# Side-chain swaps in a minibinder against a YbaK domain protein

The target was a YbaK/aminoacyl-tRNA synthetase-associated domain-containing protein.

Target sequence: MKKEEFAALNFIGKVFLPGQIDENKSYGQQVQETENDPVFKKFIERNGLSNQRASLVVFAPETFMFWYGVVTDKKINQLPKQLNHFNLPASEVAEIETNNMNLSFFGQPLNFVIPTFLDKLAQSDVVFHENPGDSKNPYLLTTLNLSTKKLAQILYLDASVQK

Starting minibinder: SEPDEELTPEQRKAKRILRKMLRRQKRFVLEAKDSEEKANVVSFFLQISIPYHKAVFGDKDLEFLKNLLKDFLDFAKEN

Predicted structure:
């Protein structure tokens, strides 16, 4: 686990709401649909983003959104109407890296993945909200480098609860 | 806009959630230390409320969404 400063980032992909999650609390079907979408495939190839994937959980009181796609600090030209864009702010973050991961991670149950990650962070001195939806920066970003197979799970920190 | 009693339970819950989020984000506007933090608070509200409303209401009850966004943006401009 490490704390670091992230610059503002652009998340581009598809957004999914709680009603679309499956019985196993996974968005695996939506991940697969995004991977098979020719608009997404052409966009990431055209912009040099094919060597990564990312997911973003945006928490809010009593709801959340799941995003799947790519994340970059590059300026994005001509975003297709079929894709969505989320601006992530510059922020301090807490990050855990895992080796030897692949795309199957994004199909894992969120009710396992999220608590497991937060439990690992709770073993450190990182201060964060018990309910992530109460945070001013309620973002859980996961990135995968497809070449190195490194996965990063990244919790954005709320400066108002830091010391 | 439609009376709340004609809404589905899901739609009633969604309006409650959106109003709760409006109140919270107004508080965050007042707490913002600088223009960058304020801009992030504003951006979060827009980036959540619009797709959430669309998922629950589709293209219906756009007047509720319009009034919600106007209320927030007017508040953010004045504070």
């Amino acid at each position: 686990m490490k704390k670091e400063e992230f610059a503002a980032l652009n998340f581009i992909g598809k957004v999914f709401l709680p009603g679309q999650i499956d019985e196993n609390k996974s968005y695996g079907q939506q991940v697969q649909e995004t991977e098979n979408d020719p608009v997404f495939k052409k966009f990431i190839e055209r912009n040099g983003l094919s060597n990564q994937r990312a997911s973003l959980v945006v928490f809010a009181p009593e709801t959340f959104m799941f995003w799947y796609g790519v994340v970059t600090d590059k300026k994005i030209n001509q975003l297709p109407k079929q894709l969505n864009h989320f601006n992530l702010p510059a922020s301090e973050v807490a990050e855990i890296e895992t080796n030897n991961m692949n795309l199957s991670f994004f199909g894992q149950p969120l009710n396992f993945v999220i608590p497991t990650f937060l439990d690992k962070l709770a073993q450190s001195d990182v201060v964060f909200h018990e309910n992530p939806g109460d945070s001013k920066n309620p973002y859980l970003l996961t990135t995968l480098n497809l070449s190195t197979k490194k996965l990063a799970q990244i919790l954005y920190l709320d400066a108002s609860v830091q010391k | 806009s439609e009376p709340d009693e004609e809404l589905t339970p899901e739609q009633r819950k969604a309006k409650r959630i959106l109003r709760k989020m409006l109140r919270r984000q107004k508080r965050f506007v007042l707490e913002a230390k600088d223009s960058e933090e304020k801009a992030n608070v504003v951006s979060f509200f827009l980036q959540i409320s619009i797709p959430y409303h669309k998922a629950v209401f589709g293209d219906k009850d756009l007047e509720f969404l319009k009034n919600l966004l106007k209320d927030f943006l007017d508040f953010a401009k004045e504070n």

All structures and changes in binding described here were computed, and none was measured.

## Helix 1 and the middle of helix 2

The first round introduced R24T, which gave no appreciable shift in predicted binding, so the starting design remained the current lead. In helix 1 of the binder, Arg24 had rested against target Pro61 and formed a hydrogen bond to the backbone of Gly133. Threonine kept only the proline contact, suggesting that the hydrogen bond was dispensable.

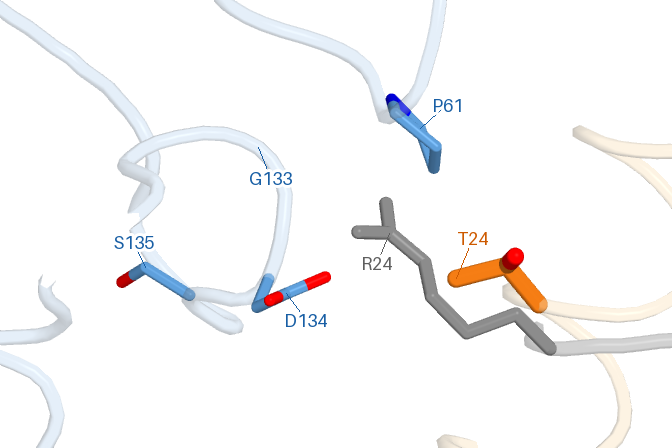
R24T beside target Pro61 and Gly133, with the old side chain in gray, the new one in orange and target residues in blue. These views use one predicted model apiece and draw its polar contacts as dashes; the text follows the consensus of the predictions, so the two can differ.

After I17R/E31V, the binder showed a large loss in predicted affinity relative to the current lead. Its helix 1 had touched target Glu62 through Ile17 and formed a salt bridge to target Lys136 through Glu31. The variant could not be placed reliably on the target, and the effects of the two swaps could not be separated.

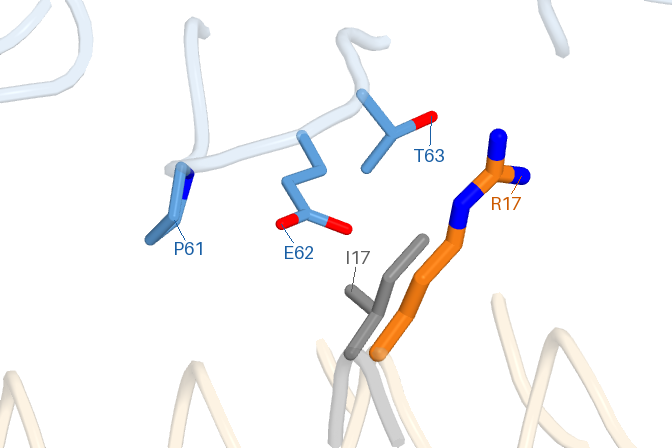
I17R with target Pro61, Glu62 and Thr63.

According to the structural model, Q47M greatly decreased binding. Gln47, in binder helix 2, had lain against target Phe86 and Asn87 and hydrogen-bonded to the Asn87 backbone. Methionine, similar in length but lacking the amide, retained only Phe86. Losing the attachment to Asn87 probably contributed to the decline.

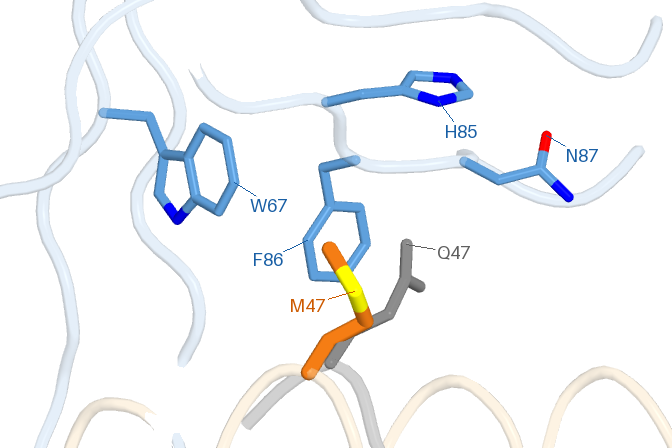
Q47M with target Trp67, His85, Phe86 and Asn87.

Introducing F28E/Y52M brought a decline in predicted binding. Binder Glu28 replaced the phenylalanine's packing against target Lys136 with a salt bridge, while binder Met52 settled against target Leu17 and Thr63, which the tyrosine had only grazed. However, the binder lost its Ile17 contact with target Glu62 and its Glu31 bridge to Lys136. The glutamates at 28 and 31 may have competed for one lysine, although neither swap was tested alone.

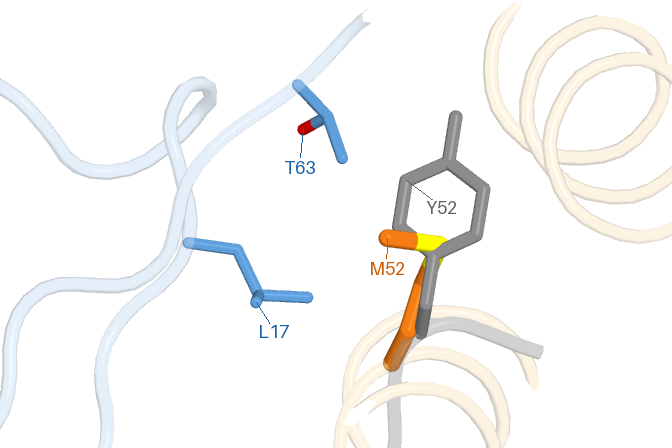
Y52M beside target Leu17 and Thr63.

After Q47I, predicted affinity fell far below that of the current lead. No dependable bound arrangement emerged, so the fate of the contacts with target Phe86 and Asn87 was unknown. Like methionine, isoleucine cannot reproduce glutamine's hydrogen bond, and its branched shape may also have fitted poorly.

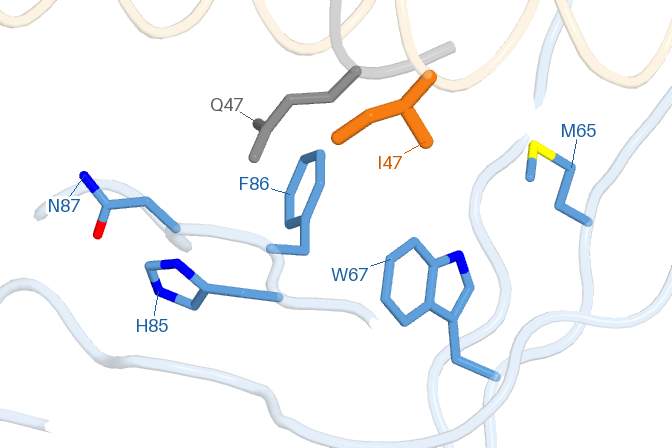
Q47I with target Met65, Trp67, Phe86 and Asn87.

In the model, I17E decreased binding to the target. The new binder glutamate still touched target Glu62, as isoleucine had, but brought a like charge close to it, and the salt bridge from binder Arg16 to Glu62 disappeared. Electrostatic repulsion was a plausible cause.

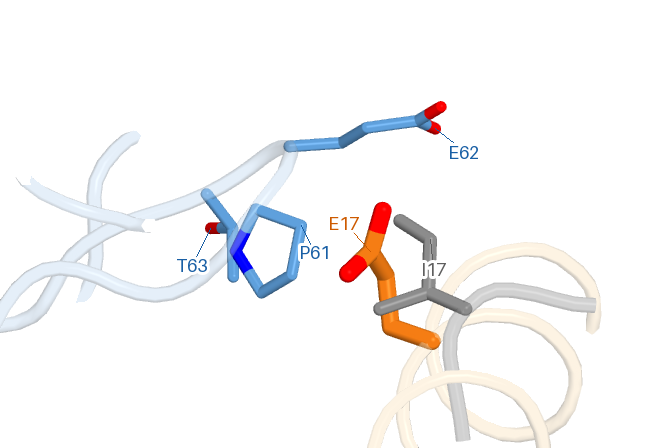
I17E beside target Pro61, Glu62 and Thr63.

Introducing R24E produced a steep decline in predicted binding, and the starting design was still the current lead. The variant had no trustworthy placement on the target. Because threonine had been tolerated here, losing arginine's bond to target Gly133 was an unlikely explanation. More probably, a negative charge was unwelcome near target Asp134.

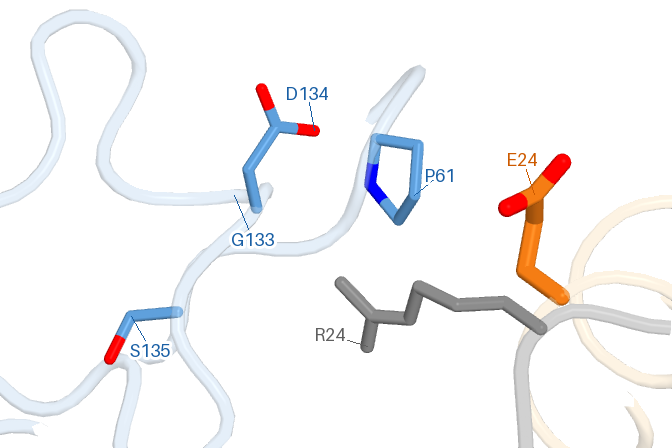
R24E with target Pro61, Gly133, Asp134 and Ser135.

## Along the binding face of helix 2

After A55L, the binder showed a gain in predicted affinity, and this variant became the current lead. Binder Ala55 had reached only target Leu17, whereas leucine also contacted Val15 and Phe16. The larger nonpolar side chain presumably covered more of this hydrophobic patch.

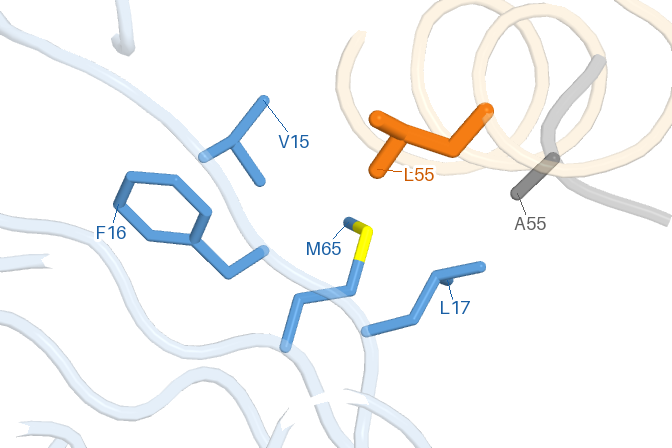
A55L with target Val15, Phe16 and Leu17.

According to the model, E37Q left binding essentially unaffected, and the swap was not kept. Binder Glu37 had formed a salt bridge with target Lys136, while glutamine made no persistent contact. The bridge seemed to contribute little, perhaps because binder Glu31 also paired with that lysine.

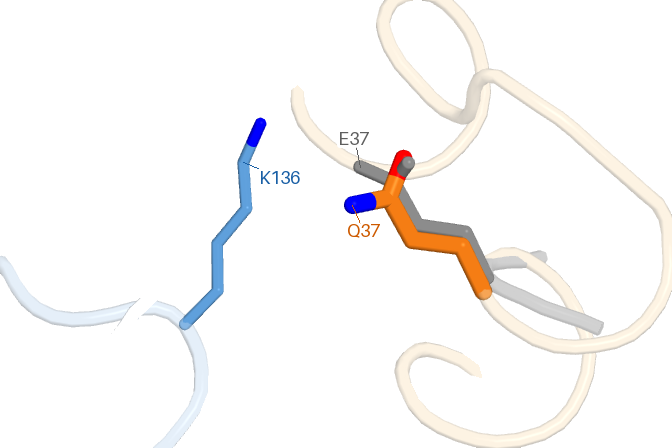
E37Q near target Lys136.

Introducing I48T improved predicted binding, and the swap joined A55L in the current lead. Binder Ile48 had contacted target Val58, Met65 and Phe86, of which threonine retained the latter two. A smaller, more polar side chain may have been easier to accommodate, but the contacts alone did not explain the gain.

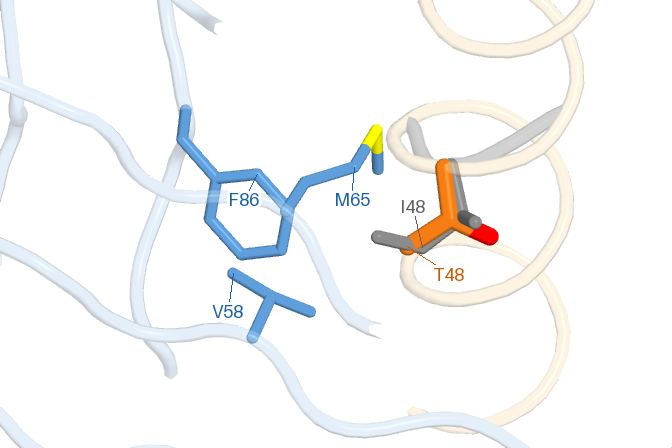
I48T among target Val58, Met65 and Phe86.

After F44I/T48N, the binder showed a large loss in predicted affinity relative to the current lead. Its Phe44 had spanned target Val58, Pro138 and Tyr139, but isoleucine reached only Tyr139. Binder Asn48 kept target Met65 and lost Phe86. A new contact between binder Met21 and target Ala60 apparently did not offset this thinner packing, although the round could not assign the loss to either swap.

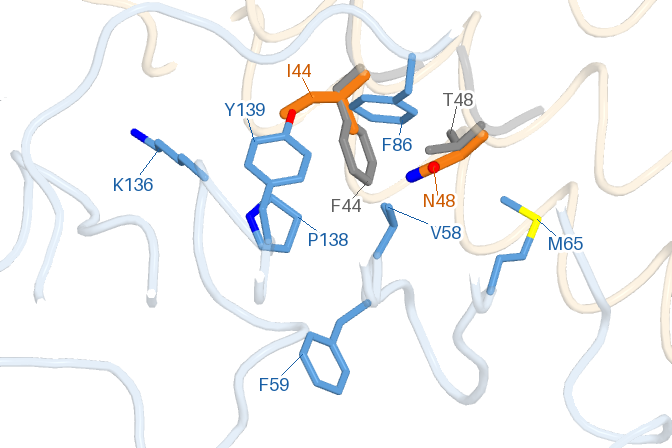
F44I/T48N with target Val58, Met65, Phe86, Pro138 and Tyr139.

In the structural model, N40R/L68F left binding about the same, and neither swap was carried forward. Binder Arg40 leaned on target Pro89, which asparagine had scarcely reached. Position 68, in binder helix 3, made no lasting target contact as either leucine or phenylalanine.

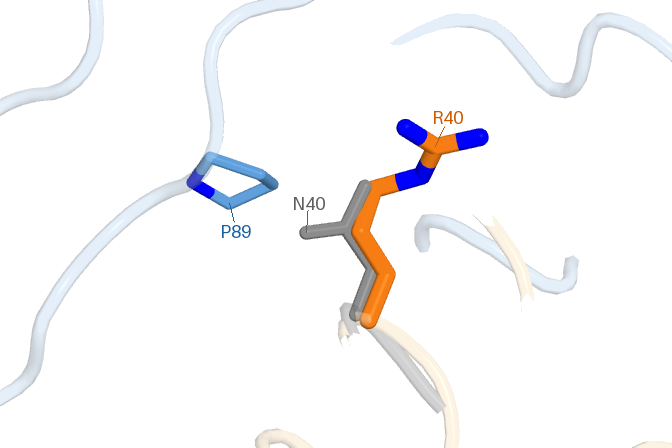
N40R beside target Pro89.

Introducing F44T gave no clear shift in predicted binding, so the current lead kept Phe44. Threonine gave up target Val58 but stayed against Pro138 and formed a hydrogen bond to Tyr139. Elsewhere, binder Met21, Phe28 and Tyr52 gained contacts, while Glu37 lost its salt bridge and Thr48 parted from target Phe86. The hydrogen bond, which isoleucine could not offer, may have combined with these adjustments to compensate for the missing ring.

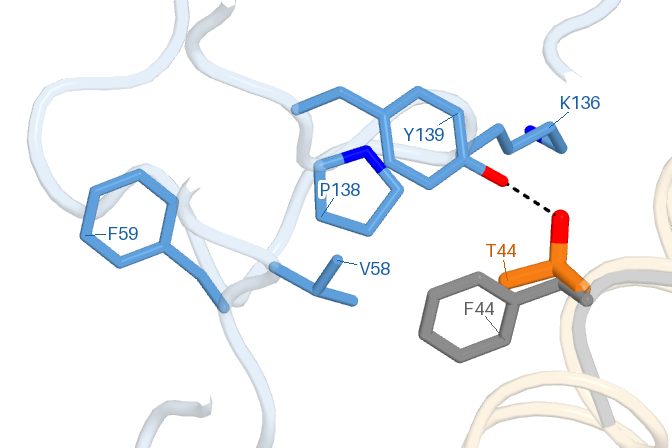
F44T with target Val58, Pro138 and Tyr139.

## The target surface around Lys136, Asn87 and Val15

After F28D/Q47D, predicted affinity was far lower than that of the current lead. Binder Asp28 only brushed target Lys136, against which phenylalanine had packed, and binder Glu37 lost its bridge to that lysine. Binder Asp47 kept target Phe86 and a hydrogen bond to the Asn87 backbone, but no longer packed against Asn87. Preserving that bond was therefore not enough in this variant, and either shortened, acidic side chain could have been responsible.

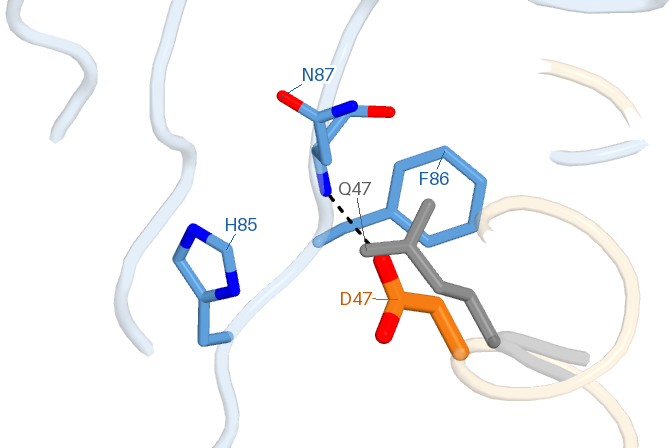
Q47D with target His85, Phe86 and Asn87.

According to the model, P51T/L55F increased binding, and both swaps entered the current lead. Binder Pro51 had only skimmed target Val15 and Trp67, whereas threonine sat against Val15 and Met65. Binder Phe55 kept target Val15 and Leu17 and exchanged Phe16 for Asn84. Removing a proline may have regularized the helix, and the aromatic ring may have suited the patch, but their contributions were not separated. The gain came even though binder Glu37 lost its salt bridge and lay near the like charge of target Asp158.

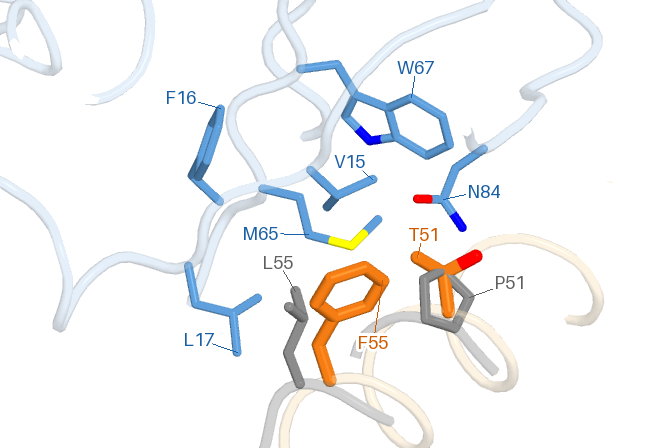
P51T/L55F with target Val15, Leu17, Met65 and Asn84.

## The interface as a whole

The best design carried I48T/P51T/A55F relative to the start and was predicted to bind far better, with a confidently modelled interface.

Final sequence: SEPDEELTPEQRKAKRILRKMLRRQKRFVLEAKDSEEKANVVSFFLQTSITYHKFVFGDKDLEFLKNLLKDFLDFAKEN

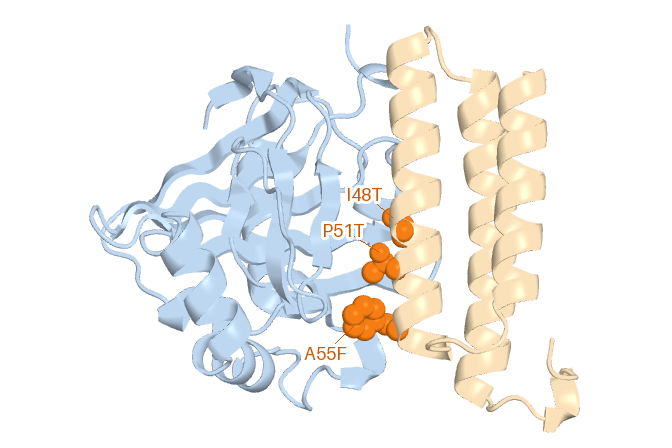
The whole final complex, with the target in pale blue, the binder in pale orange and side chains that differ from the start as orange spheres.

In binder helix 2, the predictions favored glutamine at 47, where it packed against target Phe86 and Asn87 and bonded to the Asn87 backbone. Every variant that replaced it fared far worse. They also favored a large hydrophobic residue at binder position 55, over target Val15 and Leu17, and threonine rather than isoleucine at 48, against target Met65. Threonine at 51 was supported only in combination with Phe55. Binder position 44 accepted either phenylalanine or a hydrogen-bonding threonine beside target Pro138 and Tyr139, whereas F44I/T48N was a pairing to avoid. Positions 37 and 40 appeared more permissive.

In binder helix 1, the preferred designs faced target Glu62 with the basic Arg16 and Lys20 and the nonpolar Ile17, and met target Lys136 with Phe28 and Glu31, although those last two were changed only in double swaps. The predictions argued against glutamate at binder positions 17 and 24, both of which lay near acidic target residues.